The target is an aldolase from Alphaproteobacteria.

Target sequence: MPNKKLSTTHEVNHALMTELEFKAVARRNKLLGYWLGDMMGLDEAAAEDYAIQVVYSDLEEPGDEDVIRKVMADIGENNLDVSEENIRQELDHLIRVARGQIEDESQ

Starting minibinder sequence: ESFFKKIIKLIQLLIEYNKTGDKEIAEKIIDLLEDLYEESKDDPEISKIFKEMLEELEKDGSPVSKEDMLLLVKLIVKLMK

Structure prediction before any mutation:
């Protein structure tokens, strides 16, 4: 038998999660960009530009692999002592920070 | 659909258009830009972004540059504050 209940639930959950999750992920990526920009010695304007490029890098496909690939390349080019594992741990930390900030702003 | 979500949708359509050259995707982009332009009329700095992109697409149908796409991302970041 067709499962009409599952289809309706999927559409509702998808719409709600996409806006808030897009905001949270975008904010996480902005925070990551500022964190790395500080390590690179960028001034305020350059750090903002870098953060915007980090946000952009993650918009094409779901998941974190595009943003990780970008920042690992930048880390190598700038000879920063930051491993891929450090980035994955920082992303996990920053998504929790970002969700808290978005939640507070939505109330 | 929220203004923020419409900008995300615009970026995703632009990425797909740059990959495919699909004229139907270009038409969806034009419709979305017109909607965003109307919604943003109270902020000339924001509405100018959409107006200029619309004019470039109507003029020659070229893919929107990475620089223009980064302007959209900058707008998203501004709106999250």

Every structure and every effect on binding described here is a computed prediction rather than a measurement.

## Trial 1: I11V, L70F, K74L

The starting binder is our baseline. Its I11, in helix 1, touches target L59; in helix 4, its L70 meets target Q53 and Y56, and its K74 meets target I52. Is the effect of I11V, L70F and K74L on predicted affinity positive, negative, or null?

Strongly negative. Binder V11 adds target F22 and L74 keeps its partner, while F70 trades target Y56 for I52. Leaving that tyrosine may be costly, but we cannot single out one mutation.

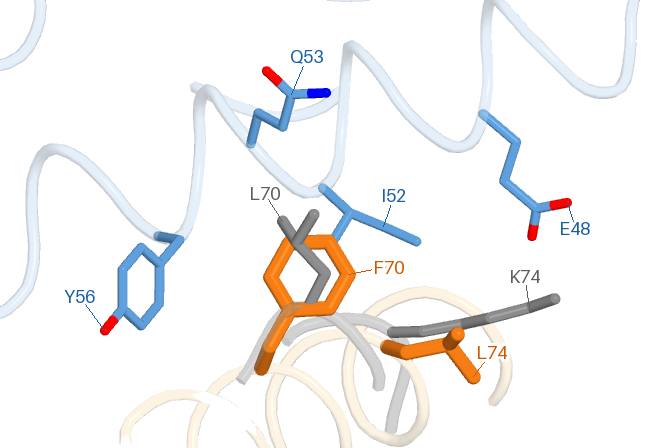
L70F and K74L near target I52, Q53 and Y56, with old side chains gray, new ones orange and target residues blue. The close-ups each come from a single predicted structure, whose polar contacts are dashed; the discussion ignores those that don't recur across predictions.

## Trial 2: I11K, M69V, K74Q

Binder I11 and K74 rest against target L59 and I52 respectively, and M69, in helix 4, leans on target Y56. Would I11K, M69V and K74Q disrupt binding?

Yes, predicted binding is severely disrupted. The variant has no reliable placement, so its contacts are unknown. A charged lysine beside a greasy leucine is one plausible problem.

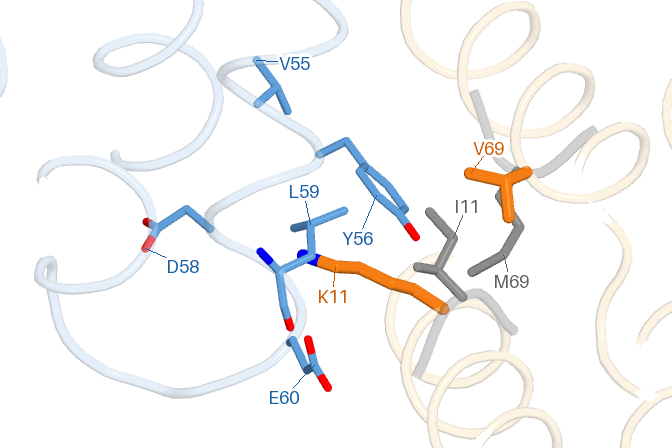
I11K and M69V overlaid on the baseline pose, near target Y56 and L59.

## Trial 3: K19R, L70I, V73Q

Binder K19, in helix 1, grazes target E60. In helix 4, L70 touches target Q53 and Y56, and V73 nestles against target I52, V55 and Y56. Is binding gained or reduced with K19R, L70I and V73Q?

Greatly reduced, in the prediction, and no dependable arrangement emerges. Two mutations are conservative, so suspicion falls on the longer, polar glutamine among hydrophobic neighbours, though it is not tested alone.

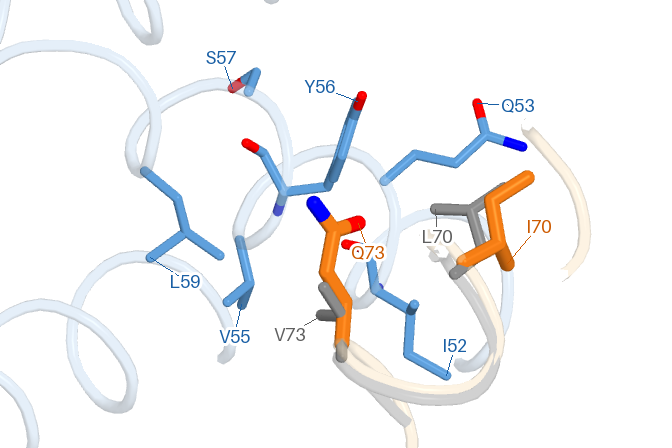
V73Q and L70I overlaid on the baseline pose, near target I52, V55 and Y56.

## Trial 4: M80Y

At the end of helix 4, binder M80 lies against target K23 and A26, with a backbone hydrogen bond to target R27. A quick check on M80Y: gain, loss, or wash?

A predicted loss. The tyrosine only brushes target K23, R27, K30 and E105, and the hydrogen bond disappears. Binder I8 and I11 pick up target K23 and F22 respectively, but binder I15 leaves target E60. The rigid ring probably cannot settle where methionine fits.

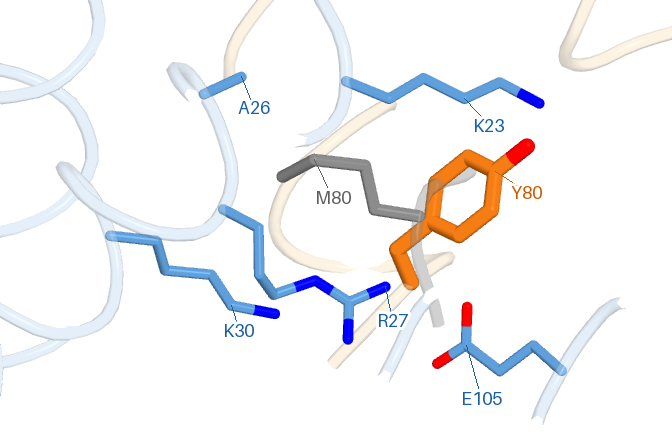
M80Y beside target K23, A26, R27, K30 and E105.

## Trial 5: I8Y

Binder I8, in helix 1, sits against target F22. How would I8Y change the interaction?

It likely wouldn't change predicted binding, so isoleucine stays. Tyrosine keeps the same partner, which binder I76 now reaches too. Apparently either an aliphatic or an aromatic side chain can cover this ring.

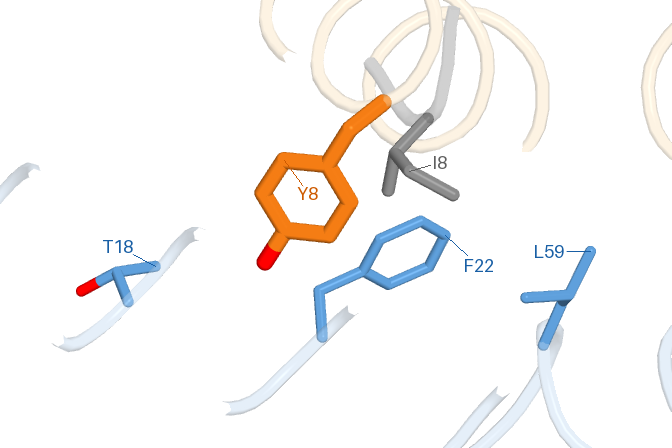
I8Y beside target T18, F22 and L59.

## Trial 6: V73W

Return to binder V73, which contacts target I52, V55 and Y56. Does V73W help or hurt?

It hurts predicted binding badly. The binder can no longer be placed with confidence. Tryptophan is hydrophobic like these neighbours, so size is the likely trouble: its double ring may hold the helices apart.

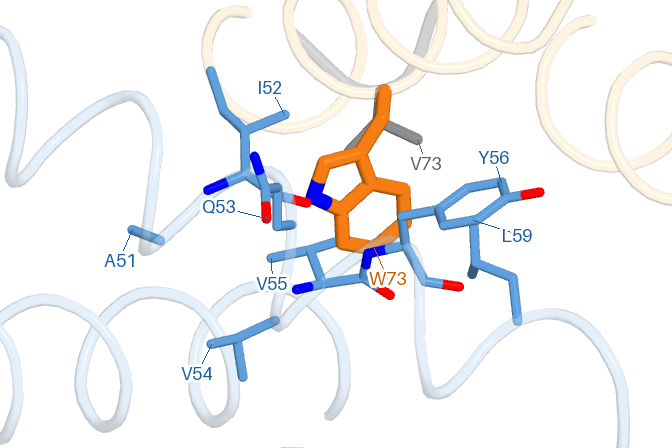
V73W overlaid on the baseline pose, near target I52, V55 and Y56.

## Trial 7: V77L

One turn along helix 4, binder V77 touches target K30 and I52. Is the effect of V77L on predicted affinity positive, negative, or null?

Positive, and V77L enters the baseline. Leucine keeps target K30 and exchanges I52 for V55. Meanwhile binder L70 picks up target I52, and binder F4 gains target E19. The extra carbon plausibly fills the space between the target's valine and the hydrocarbon stem of its lysine.

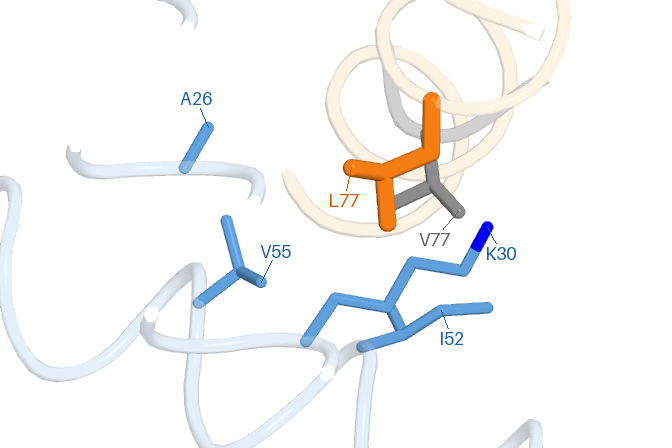
V77L among target A26, K30, I52 and V55.

## Trial 8: M80V

Binder M80 now contacts target K23, A26 and R27, with its backbone hydrogen bond to R27 intact. Would M80V disrupt binding?

No, predicted binding looks undisturbed, and the baseline keeps methionine. Valine retains target K23 and the hydrogen bond, while binder K81 gains a backbone hydrogen bond to target K30. That may offset the reduced packing.

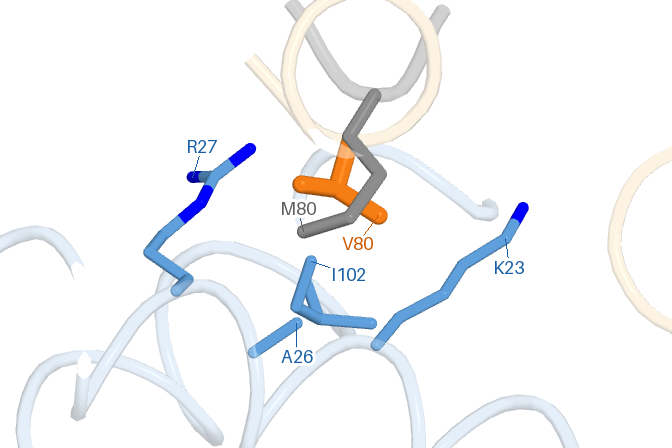
M80V beside target K23, A26 and R27.

## Trial 9: K5M, L13N, K81N

In binder helix 1, K5 skims target A15 and E19, while L13 has no lasting target contact. The binder's terminal K81 grazes target R27 and E105. Is binding gained or reduced with K5M, L13N and K81N?

Gained, by prediction, and all three join the baseline. Binder M5 settles against target E19 and F22, N13 stays out of contact, and N81 brushes target R27 and K30. Binder I15 also gains target Y56. Methionine covering the phenylalanine is an attractive explanation, but its contribution is not isolated.

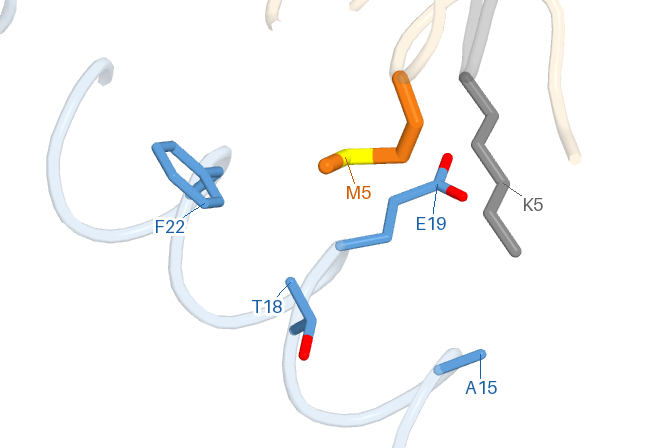
K5M beside target A15, T18, E19 and F22.

## Trial 10: V73T

Binder V73 still sits among target I52, V55 and Y56. A quick check on V73T: gain, loss, or wash?

A predicted wash, so valine stays. Threonine keeps the same partners. It shares valine's small, branched shape, unlike glutamine or tryptophan, which suggests that fit matters more here than being entirely nonpolar.

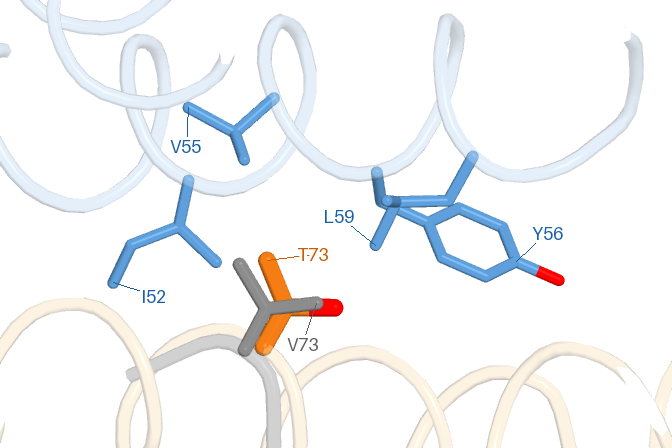
V73T among target I52, V55, Y56 and L59.

## Trial 11: Q12M

Binder Q12, in helix 1, only just reaches target F22. How would Q12M change the interaction?

The prediction is essentially unchanged, and the baseline stands. Methionine does make fuller contact with the ring. With binder M5 and I8 already there, perhaps further coverage has little to offer.

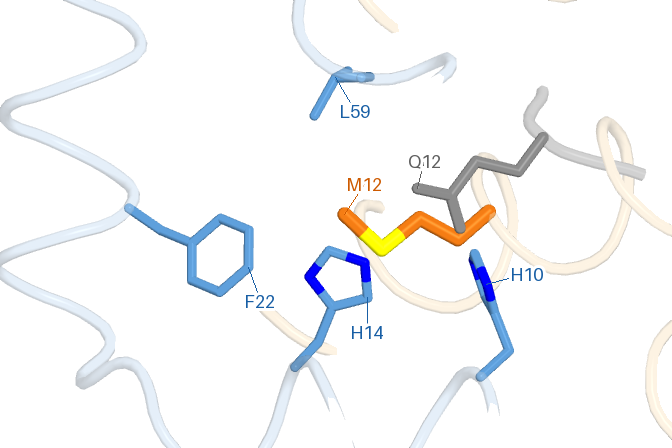
Q12M near target H10, H14, F22 and L59.

## Trial 12: I11V, I15L, L77F

In binder helix 1, I11 touches target L59 and I15 touches target Y56 and E60. Binder L77 meets target K30 and V55. Do I11V, I15L and L77F help or hurt?

They hurt predicted binding greatly. Yet binder V11 keeps its partner, L15 adds target L59, and F77 adds target A51 and I52. Hydrogen bonds also appear to target Q53 and R27. These contacts do not explain the loss, although crowding by the ring is possible.

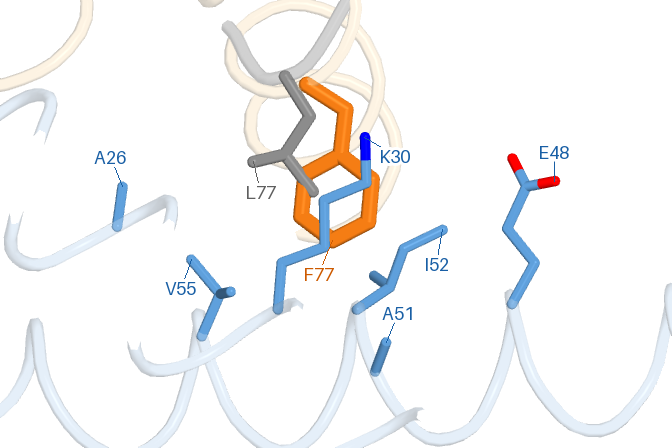
L77F among target K30, A51, I52 and V55.

## Trial 13: M80V

Binder M80, now followed by asparagine, still lies against target K23, A26 and R27. In this setting, is the effect of M80V on predicted affinity positive, negative, or null?

Null, so methionine remains. Valine touches target K23 and R27, with a backbone hydrogen bond to the latter. Binder L77 takes over target A26, F4 gains target F22, and N81 forms a backbone hydrogen bond to target K30. These adjustments seem to compensate for the smaller side chain.

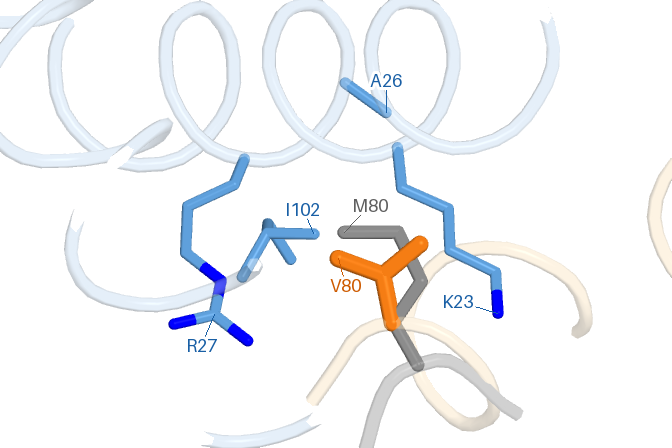
M80V near target K23, A26, R27 and I102.

## Trial 14: M69I, L70S, L77M

Along binder helix 4, M69 touches target Y56, L70 spans target I52, Q53 and Y56, and L77 meets target K30 and V55. Would M69I, L70S and L77M disrupt binding?

Yes, predicted binding weakens. Binder I69 keeps its partner and M77 adds target A51 and I52, but S70 scarcely reaches target I52 and Y56. Losing leucine's hydrophobic bulk at position 70 may outweigh new hydrogen bonds to target R27 and K30, though the other mutations could contribute.

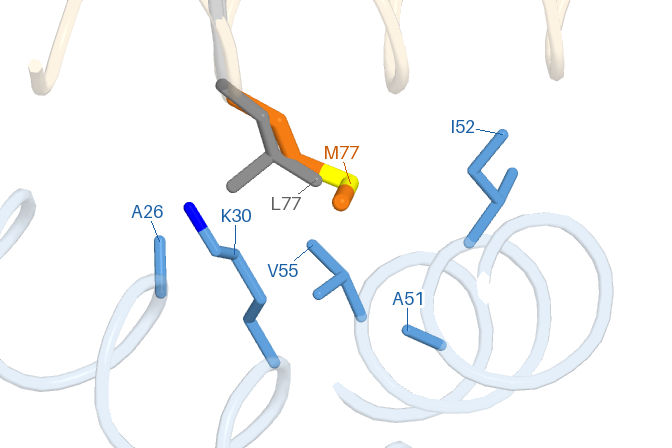
L77M among target A26, K30, A51, I52 and V55.

## Trial 15: K66Q, M69W, N81D

Binder K66 and M69, both in helix 4, lean on target Y56, while binder N81 grazes target R27 and K30. Is binding gained or reduced with K66Q, M69W and N81D?

Reduced, as modelled. Both tyrosine contacts survive, binder W69 reaches target L59, and D81 forms a salt bridge with target K30. Binder F4 and I76 gain target F22, but binder S2, M5 and I11 lose their respective holds on target E19, F22 and L59. The tryptophan may be nudging helix 1 aside.

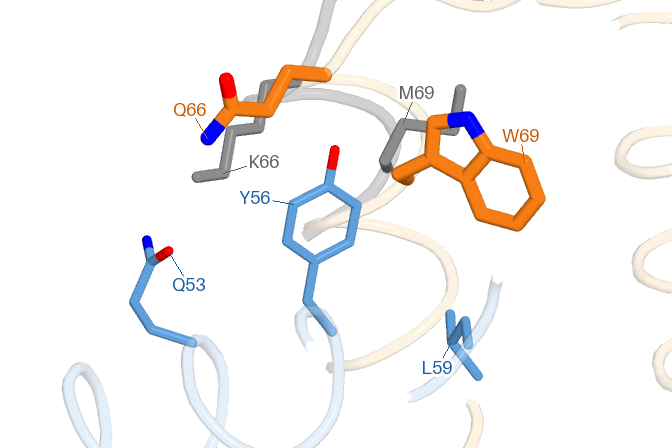
M69W and K66Q beside target Q53, Y56 and L59.

## Trial 16: L75I

Binder L75 belongs to helix 4 but makes no consistent contact with the target. A quick check on L75I: gain, loss, or wash?

A wash in the prediction, and leucine stays. Isoleucine finds no partner either, so this conservative swap presumably leaves the binding face alone.

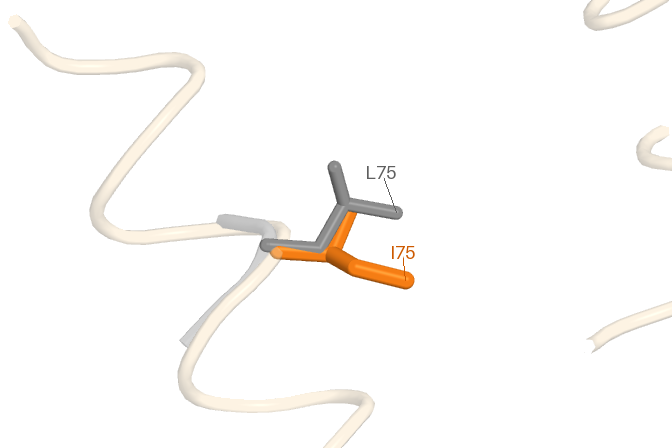
L75I, with no target residue close enough to draw.

## Trial 17: S2D, F4Y, K74S

Binder S2, in the opening loop, hydrogen bonds to target E19. Binder F4, in helix 1, lies against target E19 and K23, and binder K74 against target I52. How would S2D, F4Y and K74S change the interaction?

They are predicted to weaken it sharply. Binder D2 puts a negative charge beside target E19, Y4 retains only target K23, and S74 hardly reaches target I52. Charge repulsion and thinner packing could both contribute.

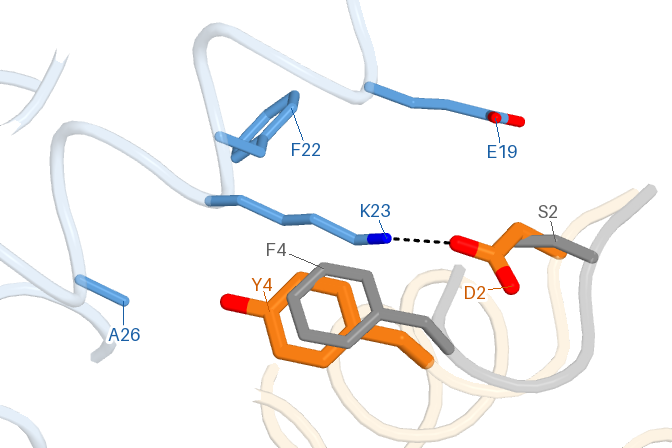
F4Y and S2D near target E19, F22 and K23.

## Trial 18: F4R, I8V, M80E

Binder F4 touches target E19 and K23, I8 covers target F22, and M80 meets target K23, A26 and R27. Do F4R, I8V and M80E help or hurt?

They hurt predicted binding. Binder R4 forms a salt bridge with target E19 and, like V8, touches target F22, but it also lies against the positive target K23. Binder E80 finds no stable partner, and L77 loses target K30. Those costs seem to outweigh the gains, which include a salt bridge from binder K74 to target D49.

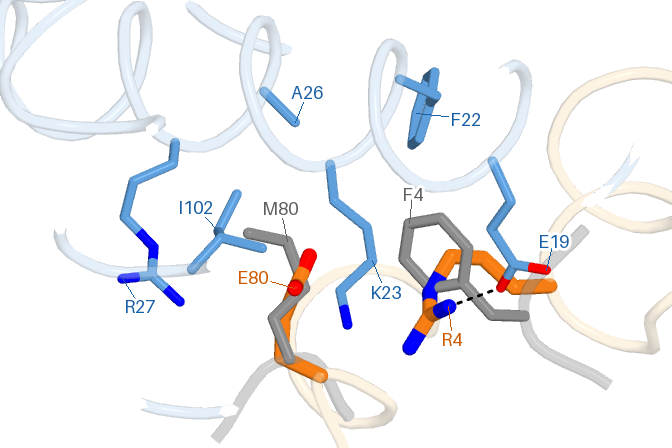
F4R and M80E near target E19, F22, K23 and R27.

## Trial 19: K48A, M69Q, M80V

Binder K48, in helix 3, has no regular target partner. Binder M69 touches target Y56, and M80 touches target K23, A26 and R27. Is the effect of K48A, M69Q and M80V on predicted affinity positive, negative, or null?

Null, and the baseline holds. Binder A48 stays out of contact, Q69 both touches and hydrogen bonds to target Y56, and V80 keeps target K23 and R27, adding a backbone hydrogen bond to R27. Glutamine, similar in length to methionine, seems an adequate partner for tyrosine.

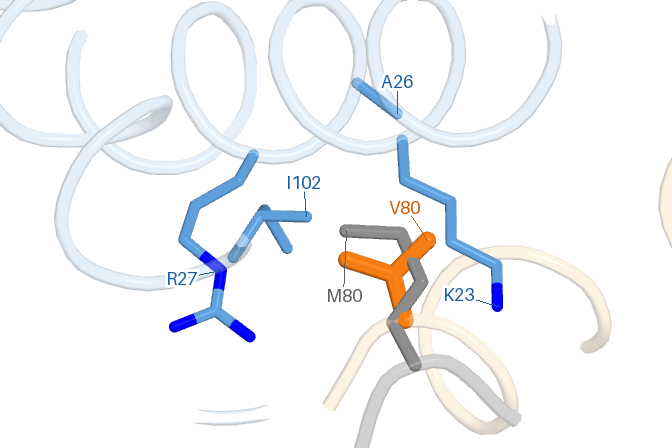
M80V alongside target K23, A26, R27 and I102.

## What this target wants

The best design carries K5M, L13N, V77L and K81N. Its interface is modelled with confidence, and it is predicted to bind far better than the start.

Final sequence: ESFFMKIIKLIQNLIEYNKTGDKEIAEKIIDLLEDLYEESKDDPEISKIFKEMLEELEKDGSPVSKEDMLLLVKLILKLMN

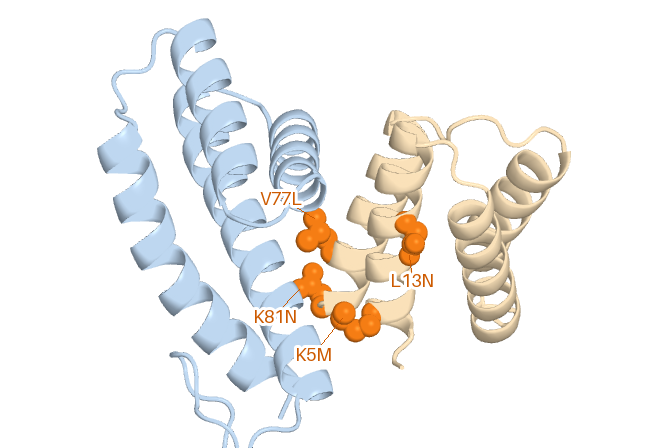
The whole final complex, with the target pale blue, the binder pale orange and side chains that differ from the start as orange spheres.

The predictions favor two binder helices presenting mostly hydrophobic side chains of well-matched size. On helix 4, position 73 wants a small, branched residue, valine or threonine, against target I52, V55 and Y56. Position 77 does best with leucine, reaching target K30 and V55. Leucine also looks worth keeping at 70, though its replacements all come with other mutations. Position 69 accepts methionine or glutamine against target Y56, and position 80 accepts methionine or valine beside target K23 and R27.

On helix 1, the favored design covers target F22 with methionine at 5 and isoleucine at 8, where tyrosine also serves. Binder I11 and I15 extend the hydrophobic face to target L59 and Y56, and binder F4 lies along target E19 and K23. Polar contacts flank this stretch: binder S2 hydrogen bonds to target E19, and binder K19 forms a salt bridge with target E61.

The predictions argue most directly against large rings at binder positions 73 and 80. With less certainty, because the mutations come in groups, they discourage a negative charge beside target E19, charged residues at binder positions 11 and 80, and shrinking 70 or 74 to serine. An added contact or salt bridge does not guarantee better predicted binding, especially when existing packing is lost along the way.